Student: The target is glycine cleavage system H protein from Spirochaetota: MSKIVEGLRYSKDHEWVRLEGDKAYVGITDHAQHELGEIVFVELPPLGERYGKGEEISTVESVKAASAILNPIEGVVSEANEDLDGSPELVNEDCYQHHLYVLQSYSKEDYESLLDAKLYEAYLASL

The starting nanobody is: QVQLQESGGGLVQAGGSLRLSCAASGSISNILIMGWYRQAPGKQRELVAHSILNVGADYADSVKGRFTISRDNAKNTVYLQMNSLKPEDTAVYYCNAIDLTPDDELERYWGQGTQVTVSS

In silico complex, binder last:
């Protein structure tokens, strides 16, 4: 029942990655935002820092729970989506249109190791 | 149609080991995930471990460090090495596979199950 967008790559921790040139946009999946419920706060990562794959980089808080965001691919944070500071519910409205942060100098190897849309769909079915 | 056949279950004392096998046969296209679930009497079926093609494995917290899933893609076979078994591991263990058909659809298949009994 969760929406999955073709052309993105997915982590087992329910983040998506979209590549646009030298930038990698990162957000949480429709599955993740459904599991969290109403999102009330997004802690955006600081700019200019390098994070490794699997490293805690951000936190998303809902009325039900707080969830750590584990960085899906190694890279340097070049942008954070400041719209989410005032309007975190945008992630609930359309999580694929509202990224959390952007990486540059990212690992292409890490990106290629992520799940494509069909494999992520199968992964969700296996949970 | 894909058929899954489990083997390797049995009775073992606590602290012991068993190795489960599950072979897939039939009209296989591209099996993306093979895994193991278990169901104890009076409980719901739960995921134990699964192997994701070209990505790796994932484990339930209750078995992490004791169980190891491995996959032989040439034989379409998945294995579950179960070490340091506890009475709480007693259950029917079911193999599961998710195949991607040529029509780009996911099809899920279950084995008939194999009993694992761990005595104290």
């Amino acid at each position: 029942m969760s929406k999955i967008v073709e052309g993105l790559r997915y982590s087992k921790d329910h983040e998506w990655v979209r590549l646009e040139g030298d930038k990698a946009y990162v957000g949480i999946t429709d599955h993740a935002q459904h599991e969290l419920g109403e999102i009330v706060f997004v802690e955006l990562p600081p700019l200019g820092e390098r994070y490794g794959k699997g490293e805690e980089i951000s936190t998303v808080e809902s009325v039900k729970a707080a969830s750590a965001i584990l960085n899906p691919i190694e890279g340097v944070v070049s942008e954070a989506n400041e719209d989410l500071d005032g309007s975190p519910e945008l992630v609930n409205e359309d999580c694929y249109q509202h990224h959390l942060y952007v990486l540059q100098s990212y690992s292409k190897e890490d990106y290629e190791s992520l799940l494509d849309a069909k494999l992520y769909e199968a992964y969700l079915a296996s949970l | 149609q894909v058929q899954l056949q489990e083997s390797g279950g049995g009775l073992v004392q606590a602290g012991g080991s068993l190795r489960l096998s599950c072979a897939a046969s039939g009209s296989i296209s591209n099996i993306l995930i093979m895994g193991w679930y278990r169901q104890a009497p009076g409980k719901q079926r739960e995921l134990v471990a699964h192997s994701i093609l070209n990505v790796g494995a994932d484990y339930a917290d209750s078995v992490k460090g004791r169980f190891t899933i491995s996959r032989d893609n040439a034989k379409n076979t998945v294995y579950l090495q179960m070490n340091s078994l506890k009475p709480e591991d007693t259950a029917v263990y079911y193999c599961n596979a998710i195949d991607l058909t040529p029509d780009d659809e996911l099809e899920r298949y279950w084995g008939q199950g194999t009993q694992v009994t761990v005595s104290s």

How does it sit?

Tutor: All structures and binding effects here are computed and would need experiments to confirm. Numbering runs sequentially along each chain.

The binder mainly covers the target's C-terminal helix. In CDR1, L32 touches target L119 and A122, and I33 touches A122, Y123 and S126. In CDR2, H50, I52 and V55 together cover target Y123, L119 and L115. Binder H50 and framework Y37 hydrogen-bond to target S126. CDR3 follows the helix from target K118 to S126.

Student: Taking that as the reference, what would you expect I52K+L106N to do to binding?

Tutor: Probably weaken it greatly. Binder I52 rests on target L119 and Y123, and CDR3's L106 on target E121 and A122. Both swaps make a hydrophobic contact polar, which may be why no reliable pose emerges.

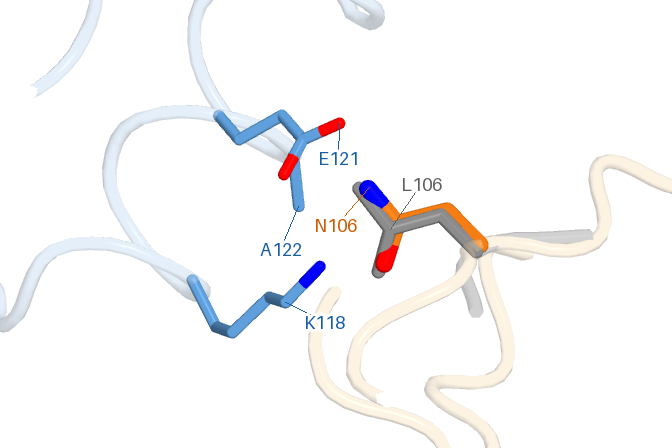
L106N overlaid on the reference pose near target K118, E121 and A122, with the old side chain gray, the new orange and target residues blue. Each close-up shows one of several predicted models, with close polar atoms joined by dashes; only those that persist from model to model count as bonds in the text.

Student: I need a binder at least as good as the reference. Does L106M clear that bar?

Tutor: No, it is predicted to fall short. Methionine stays hydrophobic, so leucine's branched shape may fit target E121 and A122 better, though the new pose is uncertain.

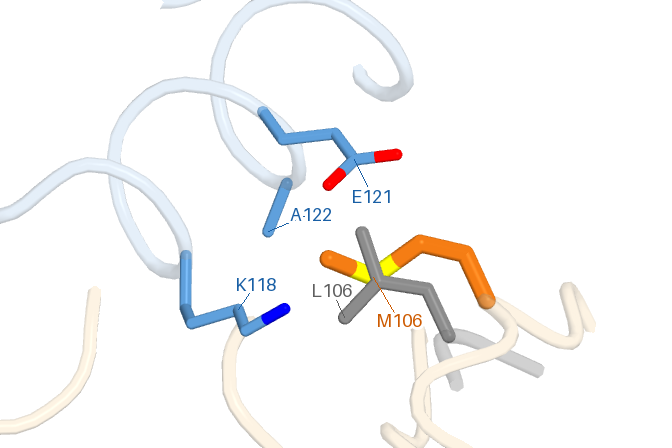
L106M beside target K118, E121 and A122.

Student: Would I33R+L100V count as affinity-maturing?

Tutor: No, it sharply erodes predicted affinity. Arginine may crowd binder I33's site at target A122, Y123 and S126, while valine shortens the CDR3 side chain touching target K118. Either could be responsible.

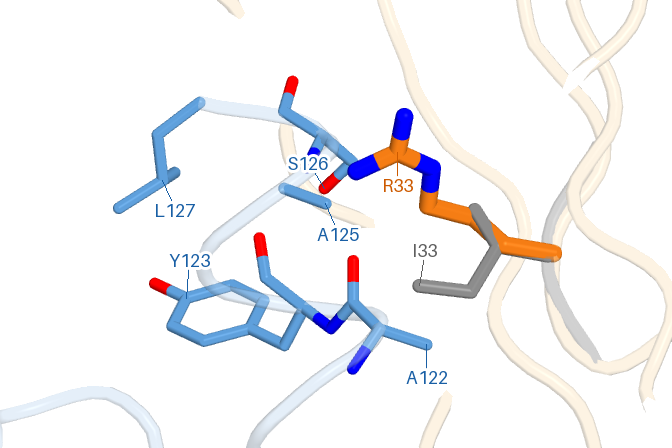
I33R on the reference pose near target A122, Y123 and S126.

Student: How should L32F+V55T rank against the reference?

Tutor: Far below it in predicted binding. Phenylalanine may be too bulky against target L119 and A122, and threonine brings a hydroxyl to the hydrophobic contact with target L115. No dependable pose settles which matters.

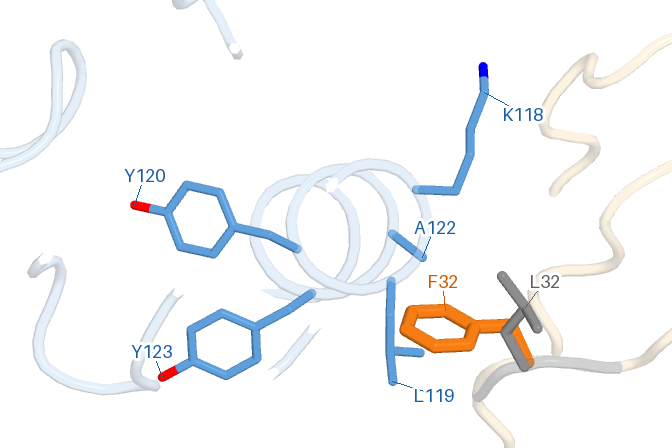
L32F on the reference pose near target L119 and A122.

Student: What should N30R+R108N do to binding?

Tutor: Probably weaken it. In CDR1, N30 has no steady contact, whereas CDR3's R108 hydrogen-bonds to the backbone of target A125. Asparagine may not reach that far, though the added arginine could also hurt.

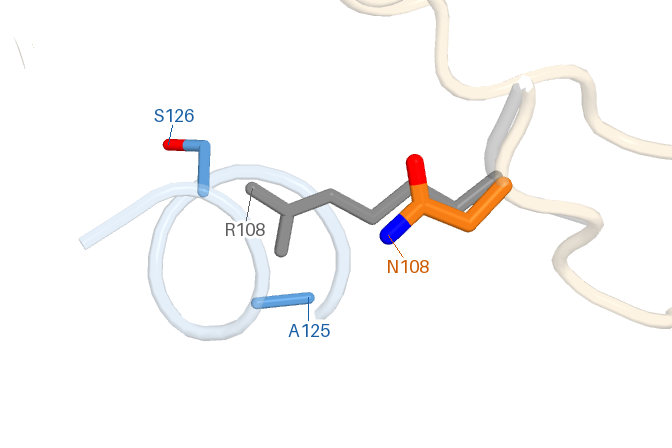
R108N beside target A125 and S126.

Student: Is H50S+I52W at least as good as the reference?

Tutor: No, the prediction falls far short. Binder H50 lies against target Y123 and bonds to S126, and serine is probably too small to do both. Tryptophan may overfill the neighboring site at target L119 and Y123.

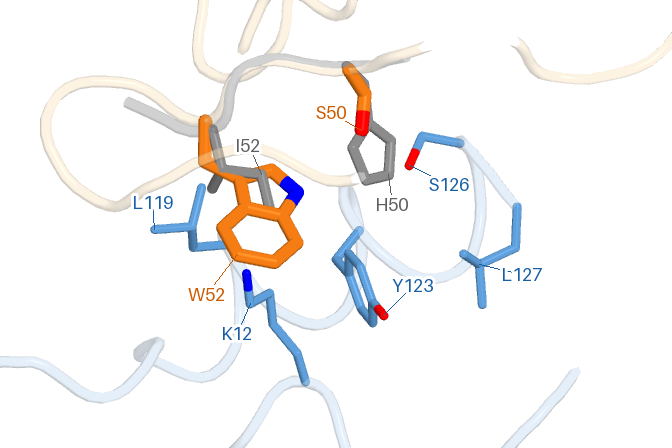
H50S+I52W on the reference pose near target L119, Y123 and S126.

Student: Does I33P+R108F mature affinity?

Tutor: No, computed affinity drops steeply. Proline could distort CDR1 where it meets target A122, Y123 and S126, and phenylalanine's side chain cannot donate arginine's hydrogen bond to target A125.

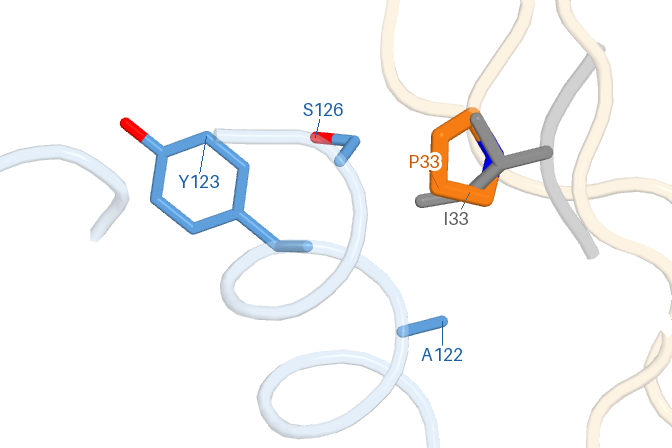
I33P beside target A122, Y123 and S126.

Student: Where does L106V+R108G rank?

Tutor: Far below the reference, as modelled. Valine has less reach toward target E121 and A122, and glycine has no side chain to bond with target A125. CDR3 plausibly loses its grip, although the design cannot be placed reliably.

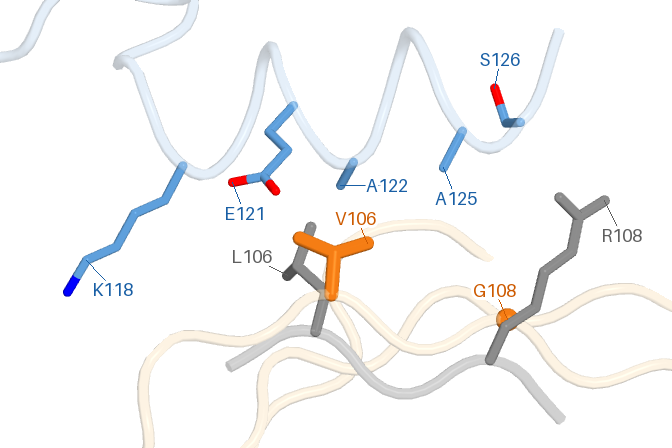
L106V+R108G beside target E121, A122 and A125.

Student: What would you expect from I33P alone?

Tutor: Probably much weaker binding, so this swap does damage even with binder R108 intact. Proline restricts the backbone and removes its amide hydrogen, which may disturb the fold as well as the packing against target A122, Y123 and S126.

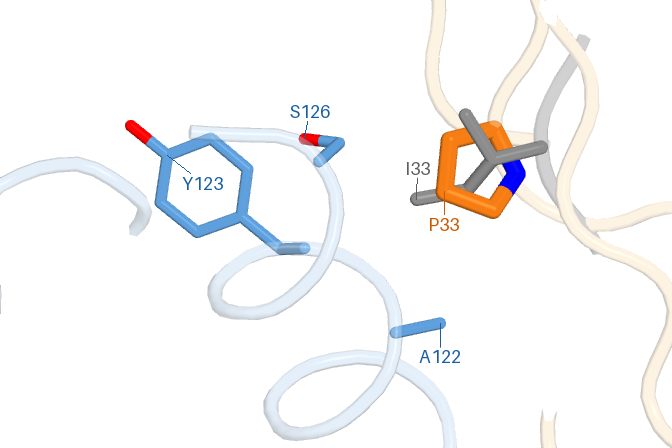
I33P with target A122, Y123 and S126.

Student: Does L53D+V55H meet the reference's standard?

Tutor: Yes, it is predicted to surpass it, and becomes the new reference. Binder V55 touches only target L115. H55 lies against target L115 and L119, hydrogen-bonds to the backbone of S113, and bonds through its own backbone to target K12. Binder position 53 only grazes target L119 before and after. Histidine's ability to both pack and bond is the likelier explanation, but neither CDR2 swap is isolated.

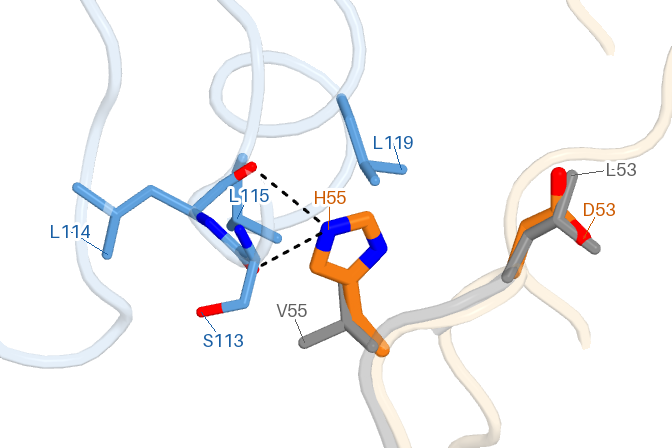
L53D+V55H beside target S113, L115 and L119.

Student: Would adding I33V+I98T be affinity-maturing?

Tutor: No, predicted affinity stays about flat, and the reference stands. Both smaller residues keep target A122, but V33 loses target Y123 and S126, and CDR3's T98 loses A125 and S126. Binder R108 now leans on target A125, perhaps compensating.

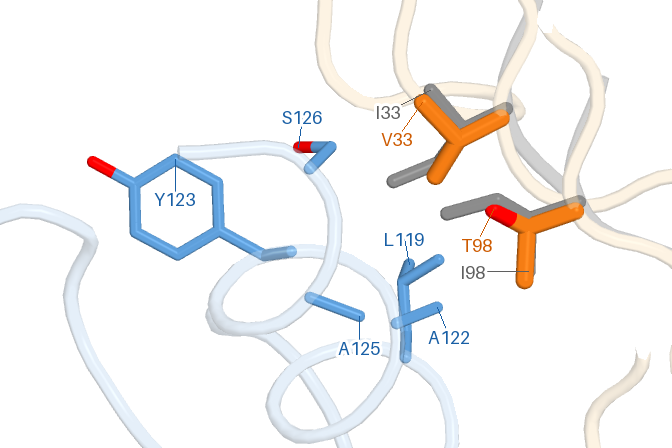
I33V+I98T beside target A122, Y123, A125 and S126.

Student: How should I98F rank?

Tutor: About level with the reference in the predictions, so it is not kept. The ring covers the same target A122, A125 and S126 as isoleucine, suggesting room for a larger residue. Binder I33 trades target S126 for L119.

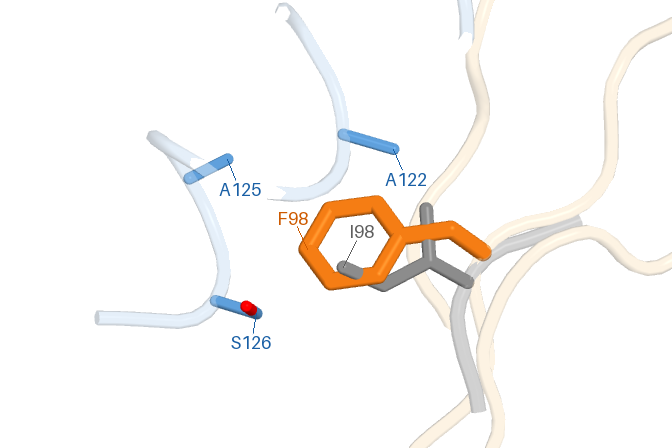
I98F beside target A122, A125 and S126.

Student: What would I52V+I98F do to binding, if anything?

Tutor: Probably strengthen it, and both swaps enter the reference. Binder I52 touches target K12, L119 and Y123, while V52 keeps K12 and L119. F98 covers the same patch as isoleucine, and binder I33 gains target L119. Since I98F alone is level, valine seems to make the difference, at least alongside F98, perhaps by letting the surfaces settle together.

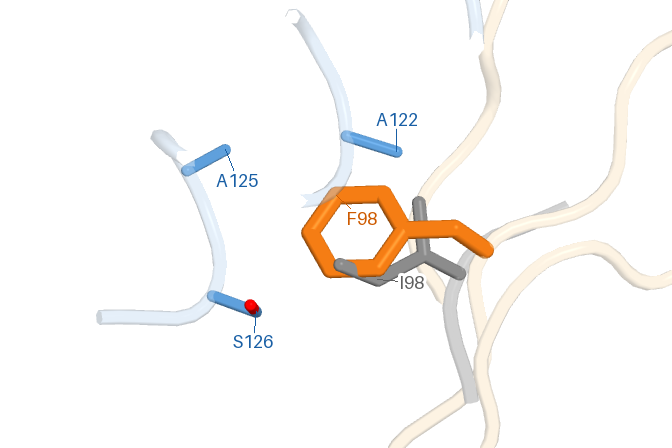
I98F with target A122, A125 and S126.

Student: Does D104Y clear the bar that design sets?

Tutor: Yes, it surpasses it in predicted binding and is carried forward. This CDR3 position bonds to target K118 through its own backbone either way, so the contacts do not explain the gain.

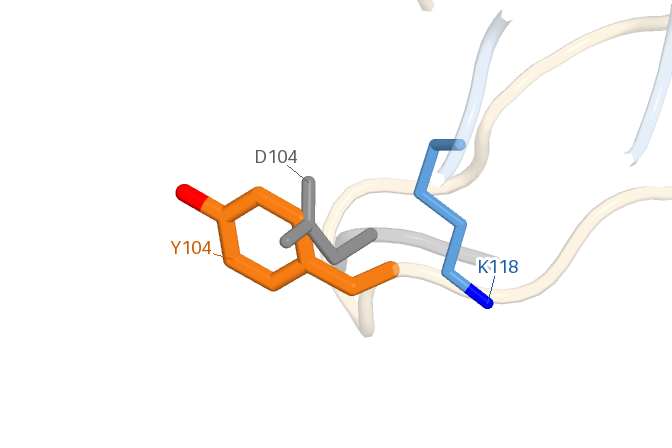
D104Y beside target K118.

Student: Is L100P+R108K an affinity-maturing change?

Tutor: No, modelled affinity erodes badly. Proline may bend CDR3 where leucine meets target K118. Lysine keeps arginine's charge but may not reproduce its bond to the backbone of target A125.

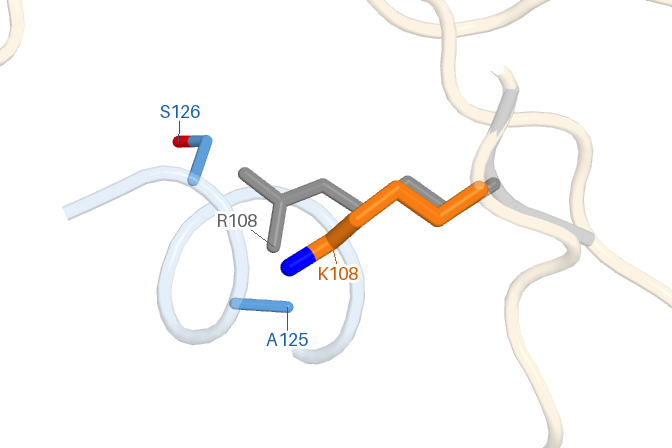
R108K on the reference pose near target A125 and S126.

Student: Where would you place D58T+E105Y?

Tutor: Far below the reference, by prediction. There, CDR2's D58 forms a salt bridge with target K12, which neutral threonine cannot make. CDR3's E105 has no steady contact, so the bridge is the stronger suspect, though the swaps are not separated.

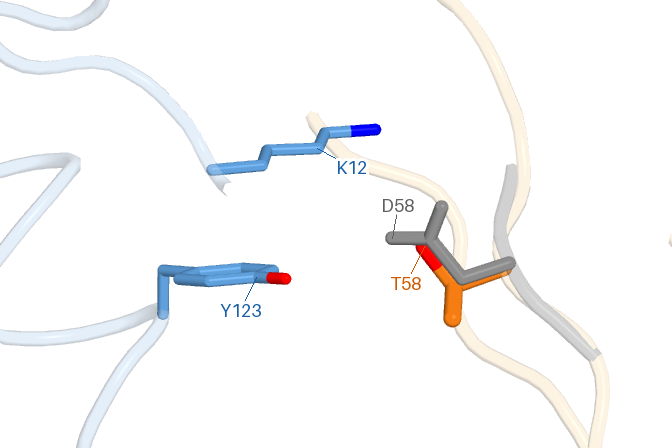
D58T on the reference pose near target K12 and Y123.

Student: What do you expect I33S+F98R to do?

Tutor: Probably weaken binding severely. Binder I33 and F98 both meet target A122, and between them cover L119, Y123, A125 and S126. A small polar residue and a charged one likely suit this largely hydrophobic face poorly.

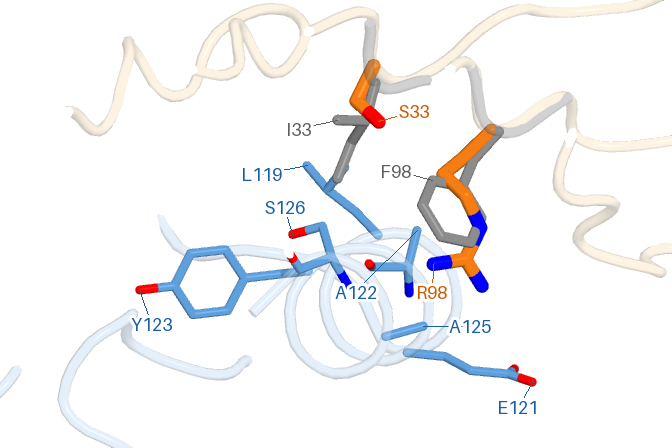
I33S+F98R on the reference pose near target L119, A122, Y123 and A125.

Student: Can L100D+L106I at least match the reference?

Tutor: No, it is computed to fall far short. Aspartate could in principle pair with target K118, but gives up leucine's nonpolar packing there. Isoleucine branches differently against target E121 and A122. With no trustworthy pose, the cause stays open.

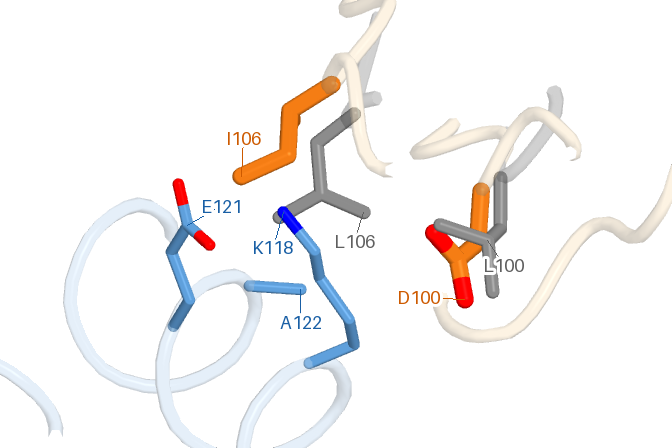
L100D+L106I on the reference pose near target K118, E121 and A122.

Student: Which design is best overall?

Tutor: The one carrying I52V+L53D+V55H+I98F+D104Y, predicted to bind far better than the start, with a confidently modelled interface: QVQLQESGGGLVQAGGSLRLSCAASGSISNILIMGWYRQAPGKQRELVAHSVDNHGADYADSVKGRFTISRDNAKNTVYLQMNSLKPEDTAVYYCNAFDLTPDYELERYWGQGTQVTVSS

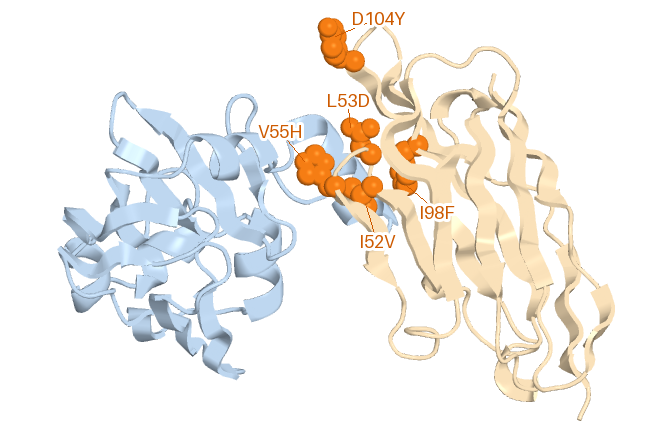
The final complex, with the target pale blue, the binder pale orange and side chains differing from the start as orange spheres.

Student: What does this target want from a binder?

Tutor: The predictions favor hydrophobic cover along its last helix: binder L32, I33 and V52 around target L119, F98 and L106 around A122, and L100 on K118. Position 98 accepts isoleucine or phenylalanine, and the smaller V33 and T98 pair is tolerated.

They also favor polar anchors around that patch: binder Y37 and H50 at target S126, R108 at A125, an acidic D58 at K12, and H55, introduced with D53, at K12 and S113. Tyrosine is preferred to aspartate at binder position 104, for unclear reasons.

The clearest binder swaps to avoid are I33P and L106M, each unfavorable alone. Paired swaps argue more tentatively against charges at 33, 52, 98 or 100, large rings at 32 or 52, and replacing H50, D58, L100 or R108.